The target is a flavodoxin-like domain-containing protein from Geodermatophilaceae, possibly just one domain of it. Its binding site combines a largely nonpolar helix face with nearby strands and loops, fringed by charged residues.

Target sequence: MSRPRVLVTYASRHGSTRELAEALARELVESPTGRRADLFAAALPAESHPDPAAWDAVVLGSAVYAGRWLPPARDLATRCAGTLRRRPVWLFSSGPIGDPPYPPDEPEDAASLTALLAPRGHRVLPGRLDRSLLGFAERAVVTAMRAPVGDFRDWDGLREWAGEIATALAETPVTAPPGPSSGS

Starting 68-residue minibinder: LTVPMSYAEAKDMLDYLAYWPGRRYVIYDERGRERSRYDGNRDRYRDRPRVDAYQRGGRVTFRNVPPN

This is the structural model for those sequences.
């Protein structure tokens, strides 16, 4: 088997989700199973229109605003649903803040995304409300709403999940039909 | 609380903060009509506090509304 190629694609508004996706791609490669399989992974923003057909597996995720994924990720899921359903897909939703991060539940989009894409799993990843990115008006609102400020991301949990994904790929290889080219 | 903030800025903040950590919101225009809302699943989020936001001339006034 040639080296597995995993796309990690994401929609992010303020950078936290981008950093999670980039770290997930690194952790996939650096996992014990990923190293043994010579796994390749890249994090690409959904608005850059990556082509899922060029990859053996896909991790697709988004920050969540008002219970929904951001448009670039939802649009990619809709446009590429046929291609995504024919390969291993994992989903993630980024956002919970607080100690412990709350709420832990999947966003309101999750059921429709599951029906559309038939993913192998969906992980909710804690997020960040970064004081350094807030102007005066924004800080006043955050204070008045008593929103928890900080970085609540669970990097150890992300590494564990990357290992789970790499292991699942090694144990359940893609069964796509043989074609004239392996690269497309 | 009244701050200099556009509708778009307020909605962006509330769309994030209302879902994470789980708040509801209503934004009213200058005439007091509802302009946007997030309640989520009413049964699931019924006991969460709501934020009402009132636009006026480049400012937004935020008011916390206790859960019913």

All structures and binding outcomes here are computed, not measured. Each design makes swaps in the current lead, the best binder so far.

Problem: Binder Tyr38 rests against target Ala66, and binder Arg44 forms a salt bridge with target Asp105. Determine whether predicted binding rises after Y38A and R44N.

Solution: No, it stays flat, and the starting design remains the lead. Ala38 makes no lasting contact, while Asn44 hydrogen-bonds to target Tyr102. Binder Arg42 takes over the salt bridge, perhaps offsetting the losses.

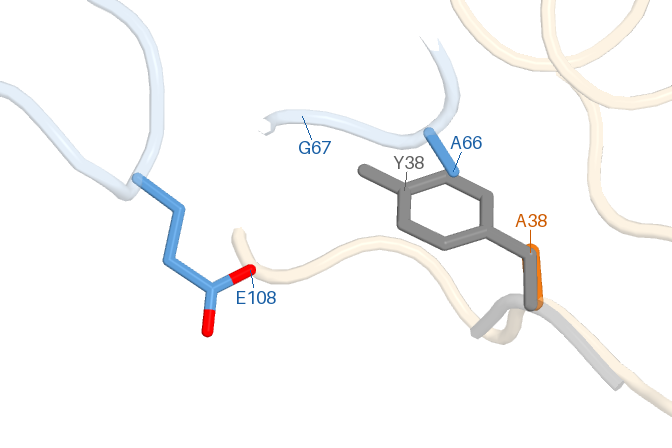
Y38A, with the old side chain gray, the new one orange, and target Ala66, Gly67 and Glu108 blue. In every panel, a dashed line is a polar contact in that particular model; the text counts only contacts that most of the models share.

Problem: Binder Asp15 touches target Tyr65 and Ala66, sharing a backbone-to-backbone hydrogen bond with the latter. Assume D15S is introduced. Is binding predicted to drop?

Solution: No, it is predicted to stay level, and the swap is set aside. Ser15 keeps these contacts, plausibly because the backbone bond needs no particular side chain.

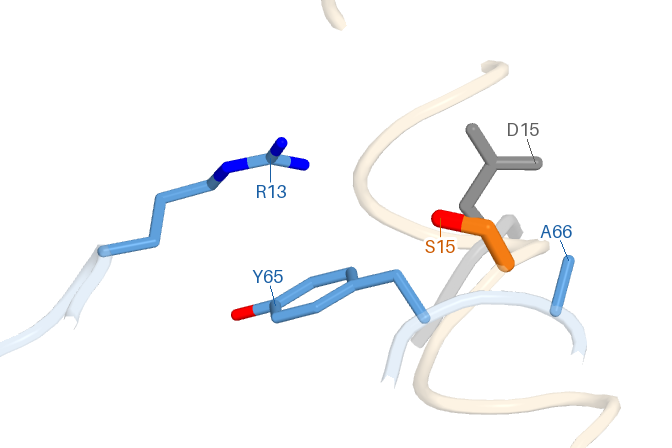
D15S beside target Arg13, Tyr65 and Ala66.

Problem: Binder Arg23 lies against target Met145 and hydrogen-bonds to its backbone. Does the R23Y design bind less or more avidly than the current lead?

Solution: About equally, by prediction, so the lead stands. Tyr23 makes both interactions, suggesting that positive charge is dispensable here.

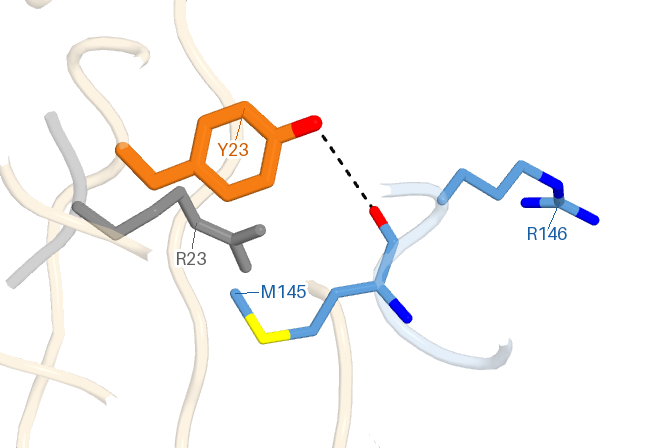
R23Y beside target Met145 and Arg146.

Problem: Pro21, in the binder's helix, touches target Ile97. Determine whether binding rises after P21I.

Solution: Yes, predicted binding rises sharply, making this the current lead. Ile21 retains target Ile97 and also reaches Met145, Ala147 and Pro148. Its branched hydrocarbon probably fills the nonpolar space between these loops better than proline's compact ring.

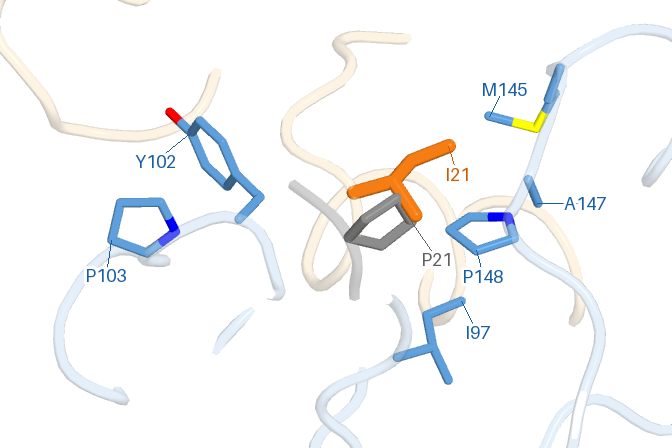
P21I among target Ile97, Met145, Ala147 and Pro148.

Problem: Binder loop residues Asp43 and Pro66 make no consistent target contact. Assume D43R and P66N are introduced. Is binding predicted to drop?

Solution: No, it is predicted to rise, and both swaps are kept. Arg43 stays unengaged, but Asn66 meets target Arg146, and binder Val65 and Arg48 gain target Ala144 and Tyr102, respectively. A better-seated tail may help, though neither swap is tested alone.

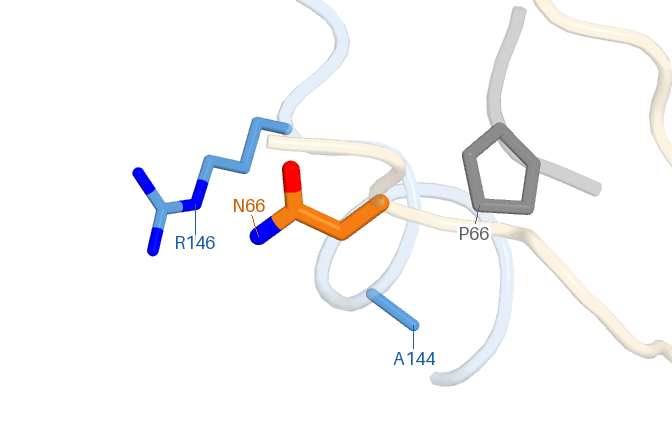
P66N near target Ala144 and Arg146, with the old binder overlaid on the new pose.

Problem: Binder Gly40 sits in a loop without a regular target partner. Would G40P bind less or more avidly than the current lead?

Solution: Less avidly, by prediction, so it is dropped. Pro40 also lacks a partner, and binder Arg48 loses its hydrogen bond to target Tyr102. Loop stiffening may matter, but the contacts give no clear explanation.

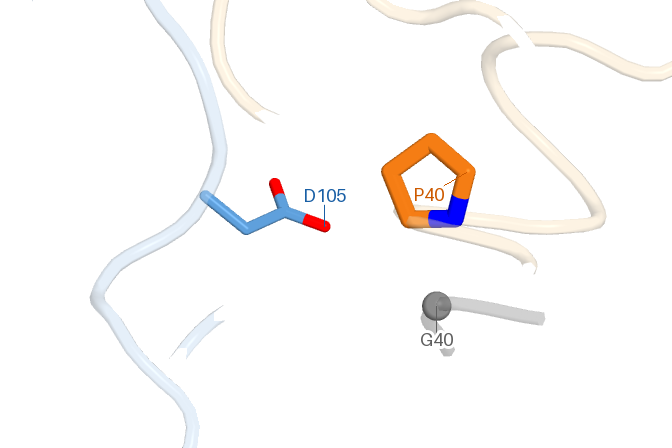
G40P near target Asp105.

Problem: In the binder's helix, Asp12 forms a salt bridge with target Arg13 and a hydrogen bond with target His14, while Leu17 touches target Met145. Determine whether binding rises after D12F and L17Y.

Solution: No, predicted binding falls steeply, and neither is kept. Phe12 leans on target Arg13 and Tyr65 without either polar bond. Tyr17 lodges among target Pro96, Leu129 and Val142 and hydrogen-bonds to Glu138. Lost charge pairing, crowding or both could be responsible.

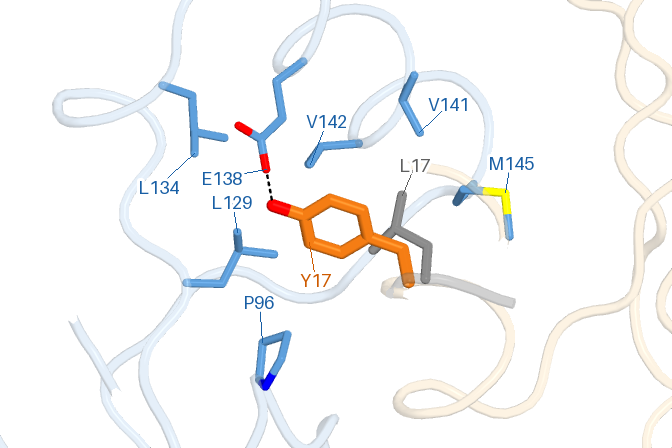
L17Y among target Pro96, Leu129, Glu138 and Val142.

Problem: Binder Asp12 bonds with target Arg13 and His14, binder Val51 grazes target Met145, and binder Val65 covers target Ala144 and Met145. Assume D12I, V51I and V65R are introduced. Is binding predicted to drop?

Solution: Yes, it is predicted to drop, and the lead stands. Ile12 touches target Arg13 and Ile51 meets target Met145, but Arg65 disengages. The lost polar bonds and tail packing probably outweigh any gain.

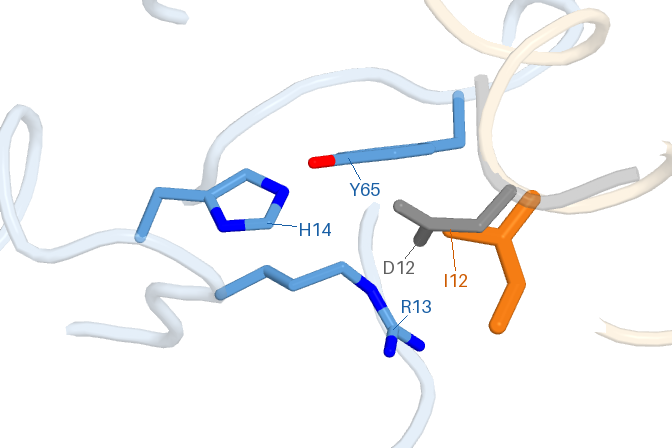
D12I beside target Arg13, His14 and Tyr65.

Problem: Binder Tyr16 touches target Tyr65 and Ile97 and hydrogen-bonds to the Gly95 backbone. Binder Tyr19 lies along target Val64, Gly67 and the Asp105 loop, and binder Ile21 against target Ile97, Met145 and Ala147. With Y16K, Y19L and I21E, is binding less or more avid?

Solution: Far less avid, by prediction, and the swaps are discarded. The binder cannot be placed reliably, so its new contacts are unknown. Putting charges into largely nonpolar surroundings is a plausible cause.

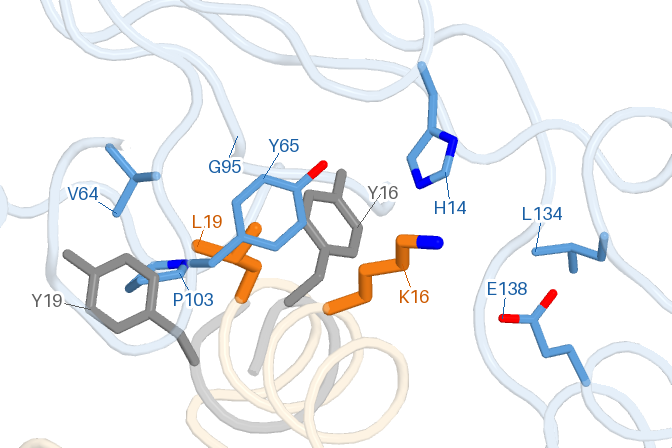
Y19L and Y16K with target Val64, Tyr65 and Gly95.

Problem: Binder Met13 rests on target Glu138 and Val141, and binder Ile21 on target Ile97, Met145 and Ala147. Determine whether binding rises after M13V and I21Y.

Solution: No, predicted binding falls sharply, leaving the lead unchanged. Val13 keeps both partners, while Tyr21 leaves target Ile97 and Met145 for Pro96, Leu129 and Pro148. Binder Tyr16 loses its bond to target Gly95. The bulky new ring may displace its neighbors, and valine also suits helices poorly.

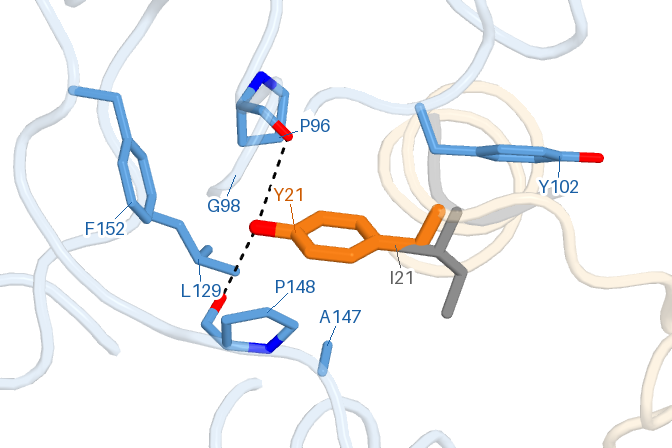
I21Y among target Pro96, Leu129, Ala147 and Pro148.

Problem: Binder Met13 contacts target Glu138 and Val141, while binder Arg23 now only brushes target Met145. Assume M13L and R23F are introduced. Is binding predicted to drop?

Solution: No, it is predicted to rise, and this becomes the current lead. Leu13 keeps the same partners. Phe23 settles on target Met145, as do binder Val51 and Pro67, although binder Leu14 and Ile21 leave it. A better nonpolar enclosure of that methionine may help, but the credit belongs to the pair.

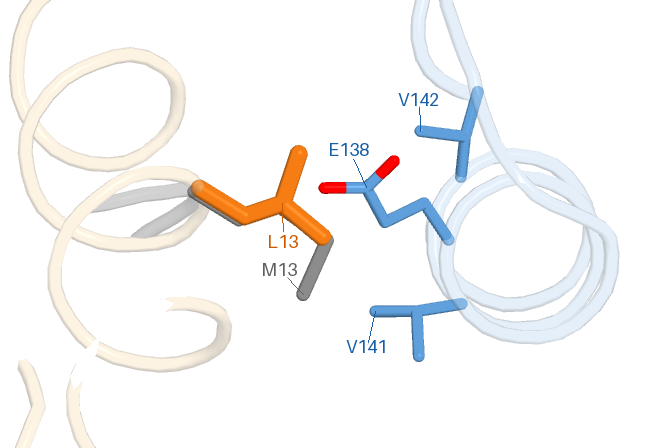
M13L beside target Glu138, Val141 and Val142.

Problem: Binder Tyr16 nestles among target Tyr65, Ile97 and Leu129 and bonds to the Gly95 backbone. Phe62, on a binder strand, covers target Val141. Do Y16E and F62R make binding less or more avid?

Solution: Much less avid, as modelled, so both are dropped. Glu16 retains only target Tyr65, and Arg62 holds no stable contact. Charged side chains appear to be poor substitutes for aromatic packing at one or both sites.

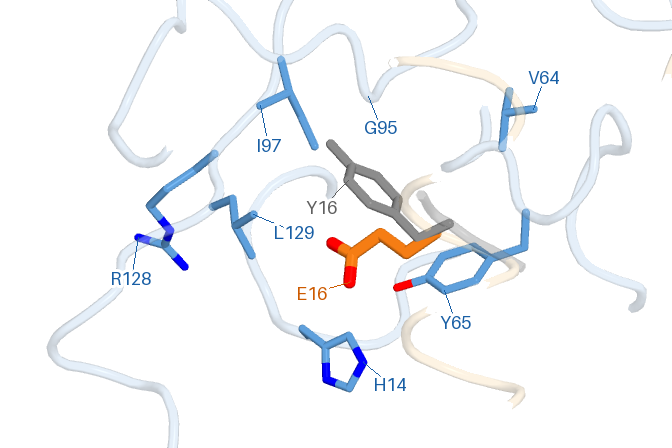
Y16E among target Tyr65, Gly95, Ile97 and Leu129.

Problem: Binder Arg43 has no lasting partner, binder Val65 contacts target Ala144 and Met145, and binder Asn66 skims target Ala144 and Arg146. Determine whether binding rises after R43D, V65E and N66P.

Solution: No, predicted binding falls, and the lead stands. None of the new residues engages the target steadily, and binder Pro67 loses target Arg146. Undoing an earlier favorable pair and removing valine's packing may both contribute.

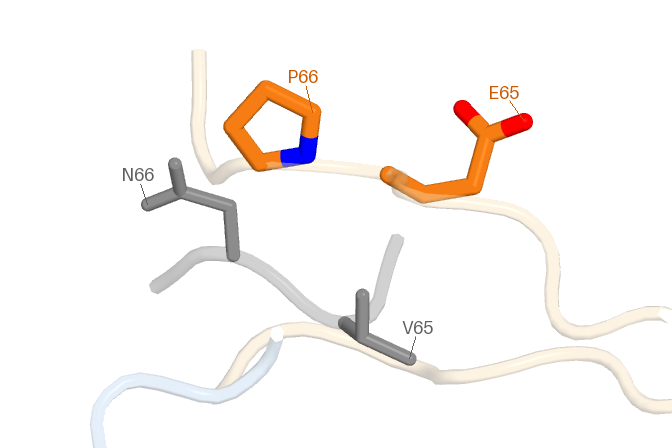
V65E and N66P, with the old binder overlaid on the new pose and no target residue near enough to draw.

Problem: Binder Tyr19 touches target Val64, Gly67 and Pro107 and hydrogen-bonds to the backbone of Asp105 and Glu106. Assume Y19F is introduced. Is binding predicted to drop?

Solution: No, it is predicted to stay level, and the lead is unchanged. Phe19 loses the hydrogen bonds but lies against the same residues, suggesting that the ring matters more than the hydroxyl.

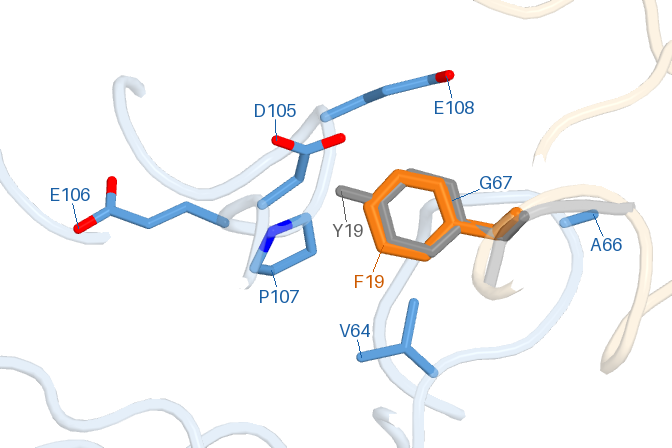
Y19F among target Val64, Gly67, Asp105, Glu106 and Pro107.

Problem: Binder Tyr19 has those same contacts, binder Gly40 now grazes target Glu108, and Gln55, on a binder strand, has no regular target partner. With Y19F, G40P and Q55I, is binding less or more avid than in the current lead?

Solution: More avid, by prediction, and all three are kept. Phe19 packs as before, while Pro40 and Ile55 make no lasting contact. Binder Arg42 gains a salt bridge to target Asp105, and binder Arg44 bonds to the backbone of target Pro103. Alone, Y19F is neutral and G40P harms an earlier lead, so Q55I or the changed context may matter. The contacts cannot settle which.

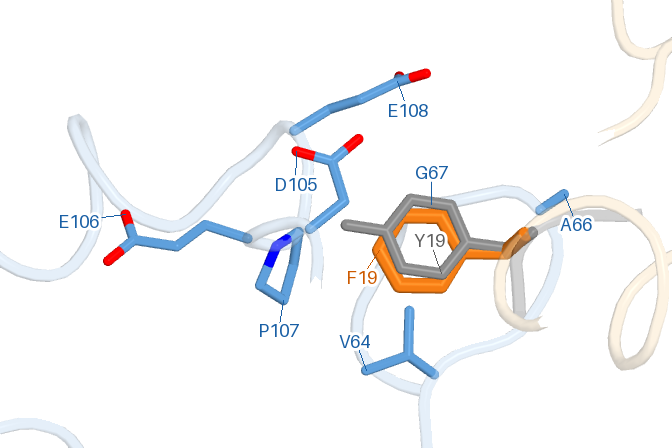
Y19F beside target Val64, Gly67 and the Asp105 to Glu108 stretch.

This design is the best overall, with a confidently modelled interface and predicted binding far better than the start. It carries M13L, Y19F, P21I, R23F, G40P, D43R, Q55I and P66N.

Final sequence: LTVPMSYAEAKDLLDYLAFWIGFRYVIYDERGRERSRYDPNRRRYRDRPRVDAYIRGGRVTFRNVNPN

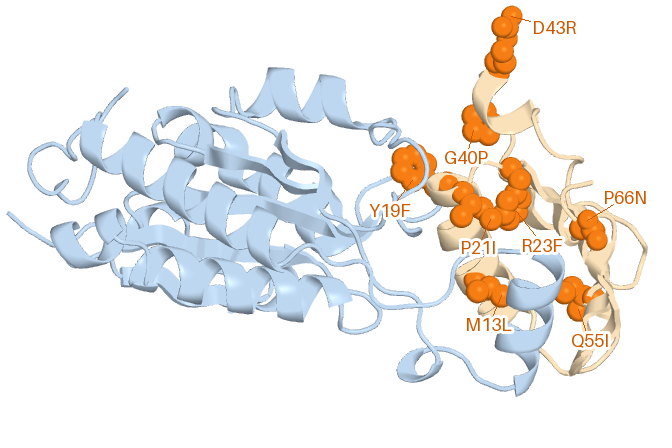
The final complex, with the target pale blue, the binder pale orange and side chains that differ from the start as orange spheres.

The predictions favor a binder helix that presents aromatic rings to the target's Val64 and Gly95 region: Tyr16, tyrosine or phenylalanine at 19, and Trp20, which is well embedded but never varied. Isoleucine at binder position 21, against target Ile97 and Ala147, gives the clearest single gain. They also favor nonpolar cover for target Val141, Ala144 and Met145, supplied by binder Leu13, Phe23, Val51, Phe62 and Val65. At the edges, binder Asp12 pairs with target Arg13 and binder Arg42 with target Asp105, while binder position 15 accepts aspartate or serine.

The main cautions come from combined swaps and are therefore less certain. The predictions disfavor charges at binder positions 16, 21, 62 and 65, bulky tyrosine at 17 or 21, and nonpolar replacements for Asp12.